Fitting a nanobody to a bacterial endonuclease

How do you grip a surface where oily side chains, exposed backbone and acidic residues sit side by side? That is the problem at this site on a bacterial endonuclease-domain protein, and our binder is a nanobody. Every structure and every effect on binding here is computed rather than measured.

Target: MSNQYFVYIMTFAGNPVLYTGVTNNLKHRAVKHREKLADGFTKKSNMTKLVYFETCEDVNEAISKEKQIKEDSRQKKLGLIQPMNPEWIDLYENL

Starting nanobody: EVQLVESGGGVVQPGGSLRLSCVASRIKFSYNNLAWYRQTPGNQRDWLATILSINVQLYADSVKGRFTVSRDNAKNTVYLQMNSLRPEDTALYYCRDVNSKYWGQGTLVTVSS

Modelled complex:
Amino acid sequence: MSNQYFVYIMTFAGNPVLYTGVTNNLKHRAVKHREKLADGFTKKSNMTKLVYFETCEDVNEAISKEKQIKEDSRQKKLGLIQPMNPEWIDLYENL
Amino acid sequence: EVQLVESGGGVVQPGGSLRLSCVASRIKFSYNNLAWYRQTPGNQRDWLATILSINVQLYADSVKGRFTVSRDNAKNTVYLQMNSLRPEDTALYYCRDVNSKYWGQGTLVTVSS
Repeated sequence: MSNQYFVYIMTFAGNPVLYTGVTNNLKHRAVKHREKLADGFTKKSNMTKLVYFETCEDVNEAISKEKQIKEDSRQKKLGLIQPMNPEWIDLYENL
Repeated sequence: EVQLVESGGGVVQPGGSLRLSCVASRIKFSYNNLAWYRQTPGNQRDWLATILSINVQLYADSVKGRFTVSRDNAKNTVYLQMNSLRPEDTALYYCRDVNSKYWGQGTLVTVSS
């Protein structure tokens, strides 16, 4: 079984607030957000986007990284996103 | 000491194709996100494409449909396939390990008739 852990950043349309998390199953996490969106399909609601992730081999490294990023300022979080996804593309569609 | 080496640049006619390679050493390649950039004289480096550790590809609107990024983890190599090249694609092309913030030295692409 693969030792892959993902530290990720999500946001909403317009990129107002950045949320950090950690998971061992990025596609499943993203599908859960999509399922909640389907329940409100006809309404314009908070539509989540996955805008960044990085991969860790070790769970303790991933948890530590997630805590660090969660406490980072918005500017520091932008410093992670912009070098790899400056157009704020929703990464879910390509999982 | 991370090292990234780009190759495959050269001179092509408009409408032509080139495949760039970036070989990485001394990183856990399969865990890293890698990106391609290009730079014209007097300008900032422009982001072109990203290939994430789980083989997810992102493209700048300016190159979508013409450029394809891919990776071969067994060879620690990232590729940029460039099709339908235009004179505006003339630039120095760089790969970058986004996680470690290391850059390659660049490979020159010139598109001219």

Numbering runs sequentially along each chain, with no antibody scheme. Each mutant makes one edit to the best design so far, the incumbent.

What does L58M do in the binder's CDR2 loop? Prediction: the mutant is far inferior by the score. L58 rests against the target's N85, I89 and L91. Methionine keeps these and adds M84, while binder L52 trades target M84 for L91 and binder Y31 leaves target C56. The contacts offer no clear cause, though branched leucine may fit better than a flexible chain.

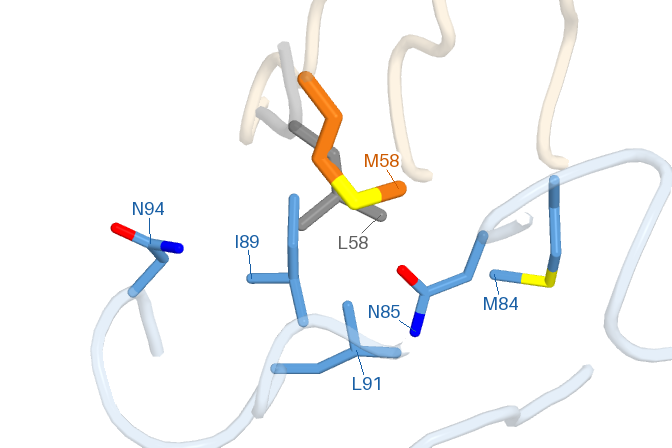
L58M, with the old side chain gray, the new one orange, and target residues including M84, N85, I89 and L91 blue. The close-ups each come from a single predicted structure, whose polar contacts are dashed; the description keeps to bonds found in a majority of the models.

How about Y31H, in CDR1? Prediction: inferior to the incumbent. Tyrosine lies across the target's T55, C56 and E57. Histidine gains a hydrogen bond to E57 but loses C56, so the broader ring may cover this stretch better.

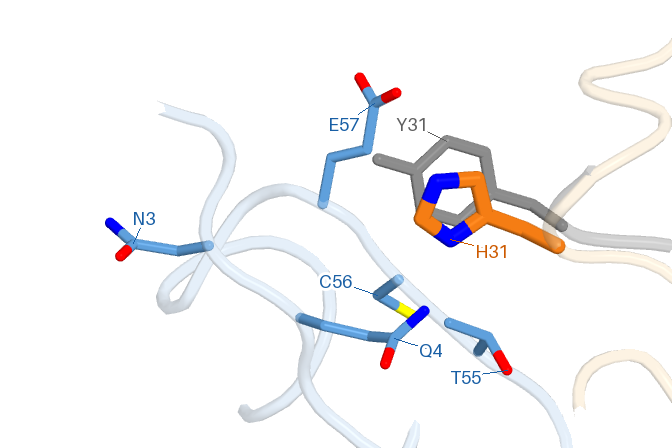
Y31H beside target T55, C56 and E57.

Does Q57N in CDR2 matter? Prediction: the score is about level, and the incumbent stays. Either amide only grazes the target's N94, which may explain the indifference. Elsewhere, binder V56 swaps target L95 for F53, and binder Y31 loses target C56.

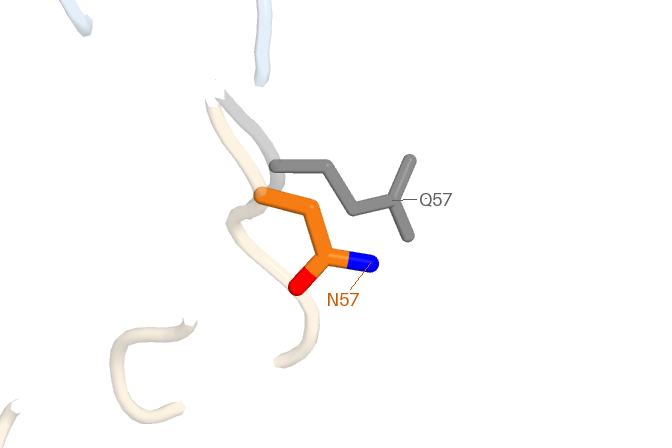
Q57N, with no target residue near enough to draw.

What happens with L52R, also in CDR2? Prediction: by the score, it is greatly inferior. Leucine touches the target's F53 and M84, whereas the arginine mutant cannot be placed reliably. Burying a charge against those nonpolar side chains is probably costly.

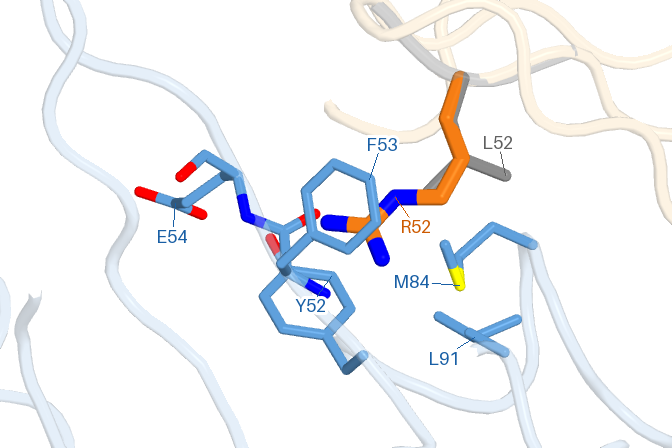
L52R laid onto the incumbent's pose, near target F53, M84 and L91.

And N33D, in CDR1? Prediction: far inferior. N33 hydrogen bonds to the backbone of target F53, and with aspartate no dependable binding arrangement emerges. Aspartate has nearly the same shape but is charged and lacks the amide's hydrogen bond donor, either of which could matter.

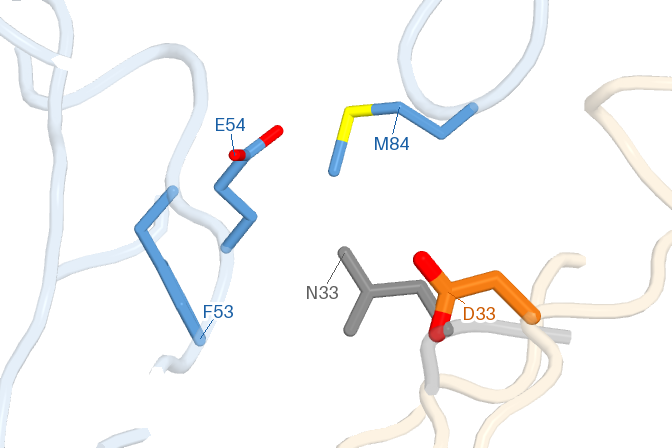
N33D with target F53, E54 and M84.

Where does V56I in CDR2 land? Prediction: it roughly ties the incumbent and is not kept. Isoleucine retains valine's contacts with the target's N94 and L95 and also reaches F53. There seems to be room for an extra carbon, but little reward.

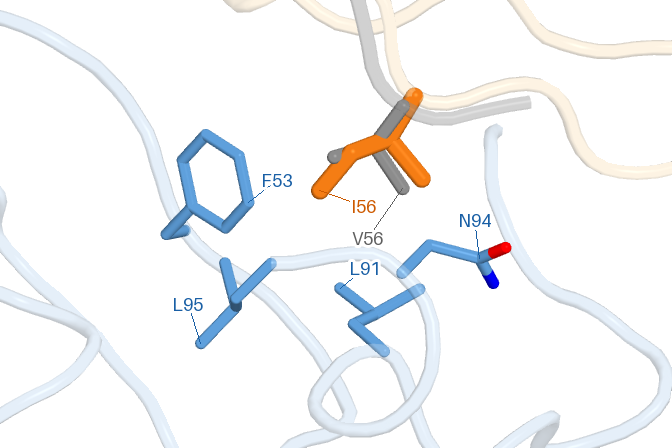
V56I among target F53, N94 and L95.

What about L52E? Prediction: this mutant is inferior by a wide margin. Leucine's contacts with target F53 and M84 give way to an uncertain placement. Both signs of charge fare badly, suggesting that the patch resists charge itself.

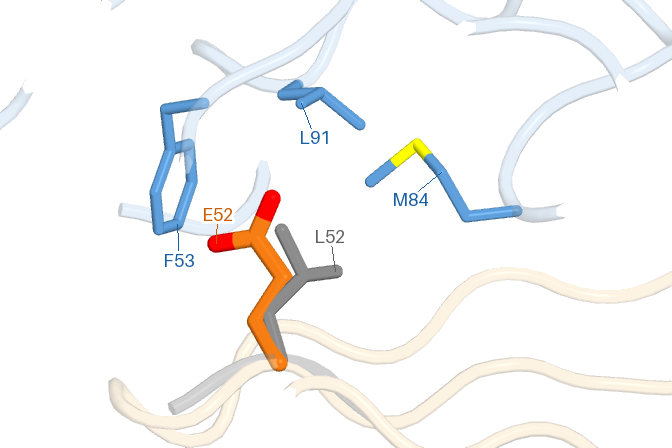
L52E laid onto the incumbent's pose, beside target F53, M84 and L91.

How does N33R fare? Prediction: the score marks it inferior. Arginine preserves the backbone hydrogen bond to target F53 and adds packing and a hydrogen bond with target Y52, while binder Y31 loses target C56. The added contacts do not explain the decline. Perhaps the position prefers a compact, neutral side chain.

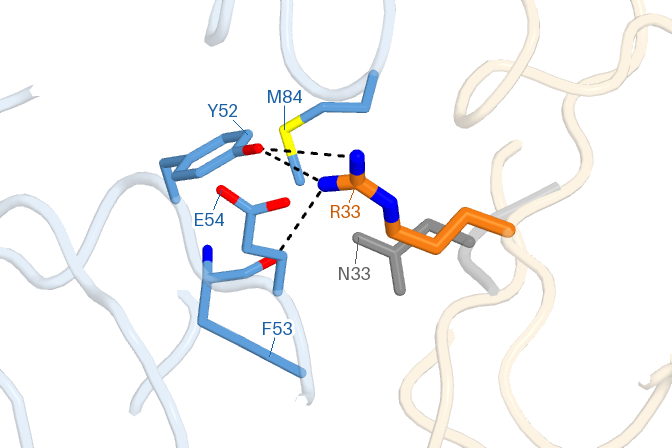
N33R next to target Y52 and F53.

What comes of A35I, in CDR1? Prediction: essentially no change, so alanine stays. Alanine just brushes the target's P83, while isoleucine presses against P83 and M84. More contact does not automatically improve predicted binding.

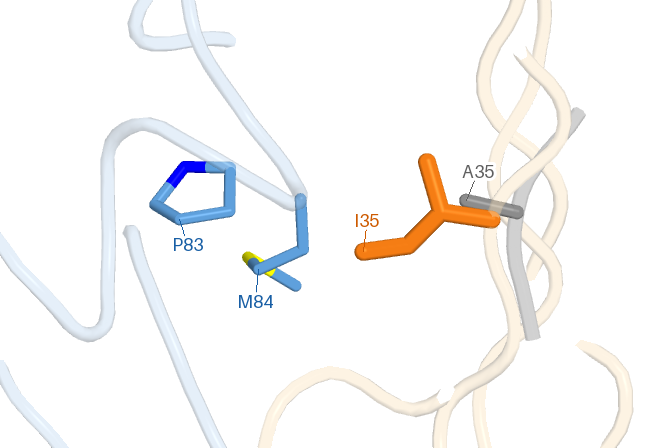
A35I facing target P83 and M84.

How does the site take Y31E? Prediction: the mutant is markedly inferior. Glutamate touches target E57 and hydrogen bonds to its backbone, but gives up tyrosine's packing on T55 and C56 and brings two negative charges together. Lost coverage and repulsion plausibly outweigh a new salt bridge from binder K28 to target E61.

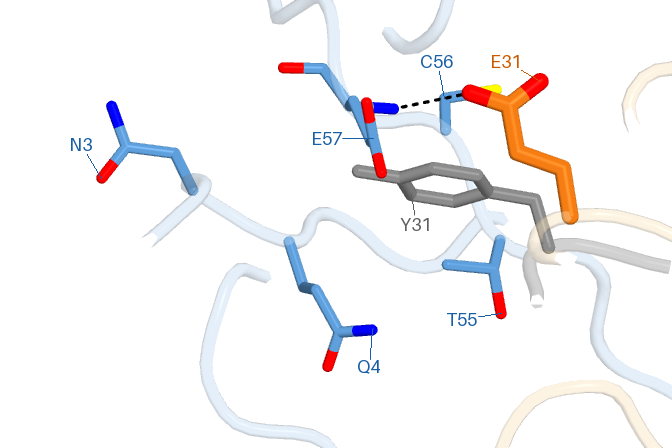
Y31E alongside target T55, C56 and E57.

What does L58Y bring? Prediction: a design far inferior to the incumbent, which is still the starting nanobody. Where leucine nestles against target N85, I89 and L91, tyrosine yields no trustworthy placement. Together with methionine, this suggests a spot particular about shape.

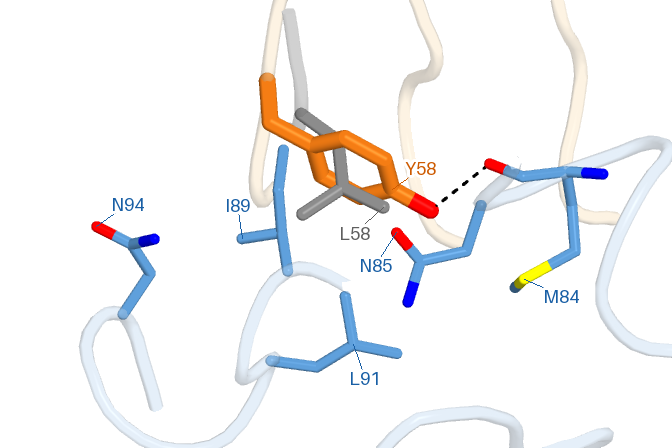
L58Y with target N85, I89 and L91.

And L52S? Prediction: it is superior by the score and becomes the incumbent. Serine keeps the contact with target F53 and releases M84. Binder N33 now meets that methionine, and binder V56 reaches target F53. A neutral polar side chain may suit this spot while letting its neighbours settle differently.

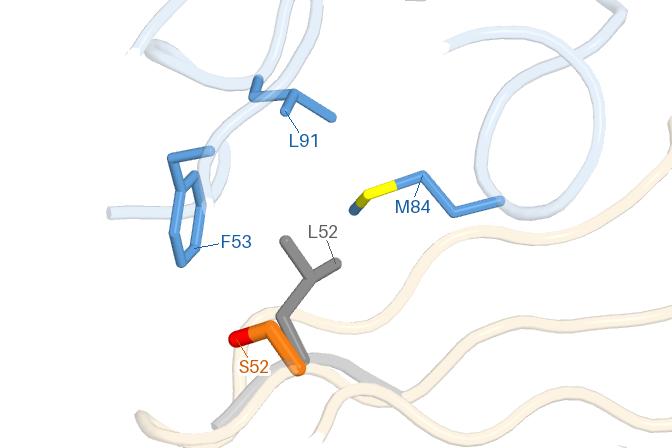
L52S near target F53, M84 and L91.

With S52 in place, what does I54L do in CDR2? Prediction: the mutant is inferior. Both isomers touch the target's F6 and F53, but binder V56 loses target F53 and L95. Moving the branch point may disturb local packing, though these contacts alone do not establish the cause.

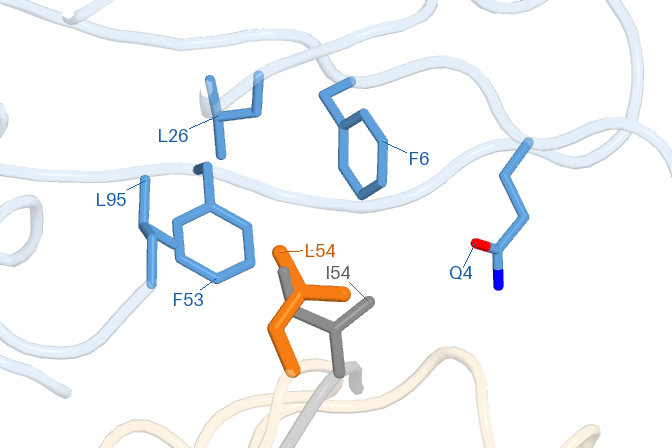
I54L among target F6, F53 and L95.

What about I54H? Prediction: greatly inferior by the score. Histidine keeps target F6 and hydrogen bonds to target Q4, but loses F53. Binder N99 also gains a hydrogen bond to target E54. The polar gains apparently cannot replace isoleucine's fit against the aromatic pair.

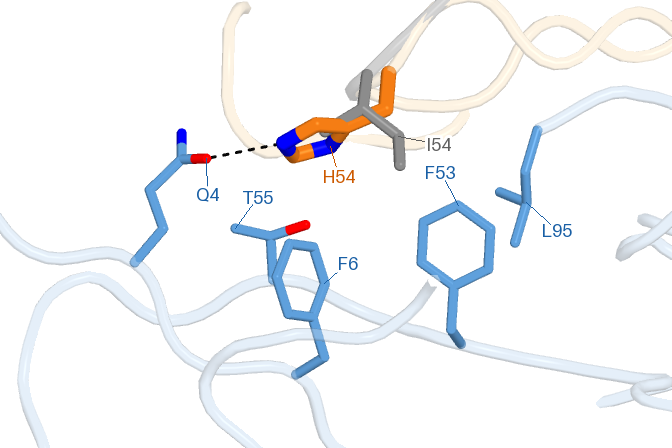
I54H beside target Q4, F6 and F53.

How does S52Y compare? Prediction: it is on a par with serine, which stays. Tyrosine holds target F53 and adds L91. Binder Y31 gains a hydrogen bond to target E57, binder A35 reaches target M84, and binder V98 shifts from target P83 to L80. Binder K28 loses its salt bridge to target E57, while binder D61 escapes the like charge of target E87. These changes may cancel, and they suggest that position 52 need not be small.

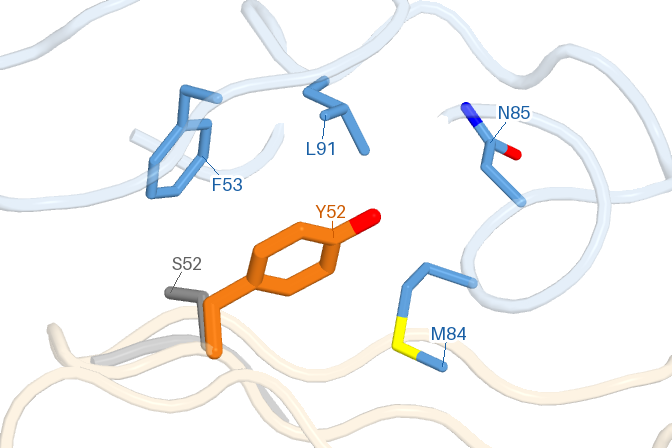
S52Y with target F53, M84 and L91.

What follows from S52T? Prediction: threonine is superior to serine and is carried forward. Both touch target F53, and binder V56 loses its own contact with that ring, so the contacts do not explain the gain. Threonine's methyl group may refine the fit while preserving the hydroxyl.

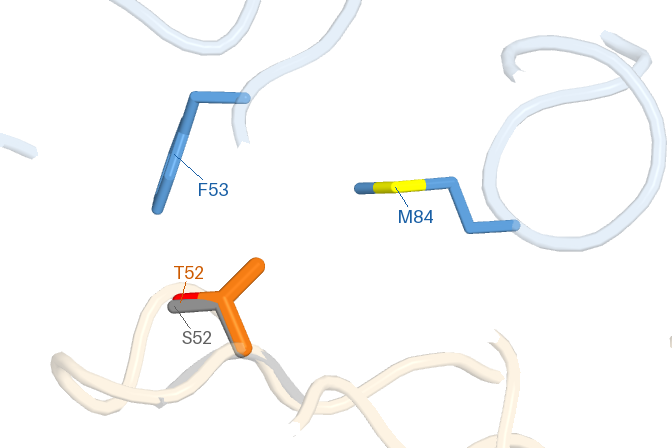
S52T next to target F53 and M84.

The best design overall differs from the start only by L52T, reached through serine. It is superior to the start by the score, and its predicted interface carries moderate confidence.

Final nanobody: EVQLVESGGGVVQPGGSLRLSCVASRIKFSYNNLAWYRQTPGNQRDWLATITSINVQLYADSVKGRFTVSRDNAKNTVYLQMNSLRPEDTALYYCRDVNSKYWGQGTLVTVSS

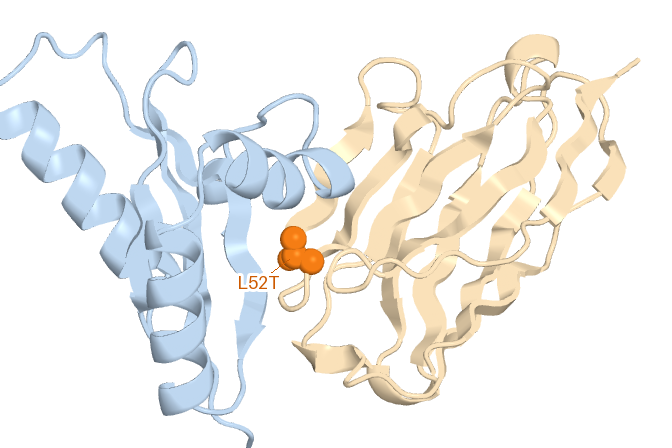
The whole final complex, with the target pale blue, the binder pale orange and the L52T side chain as orange spheres.

So what does this target want? The predictions favor a CDR2 shaped to its nonpolar patch, with isoleucine at binder position 54 against target F6 and F53, and leucine at 58 against target N85, I89 and L91. At binder position 52 they favor a neutral, hydroxyl-bearing side chain, with threonine the best tried. In CDR1 they prefer tyrosine at 31 across target T55 to E57, and asparagine at 33 bonding to the backbone of target F53.

Other modelled contacts go untested by edits: binder Y37 and T50 bond to the backbone of target P83 and M84, binder K28 pairs with target E57, and CDR3 leans on target P83 and M84. The edits tried at binder positions 35, 56 and 57 make little difference. The predictions argue against charge at binder positions 33 and 52, an acid facing target E57, and even conservative-looking swaps at binder positions 54 and 58.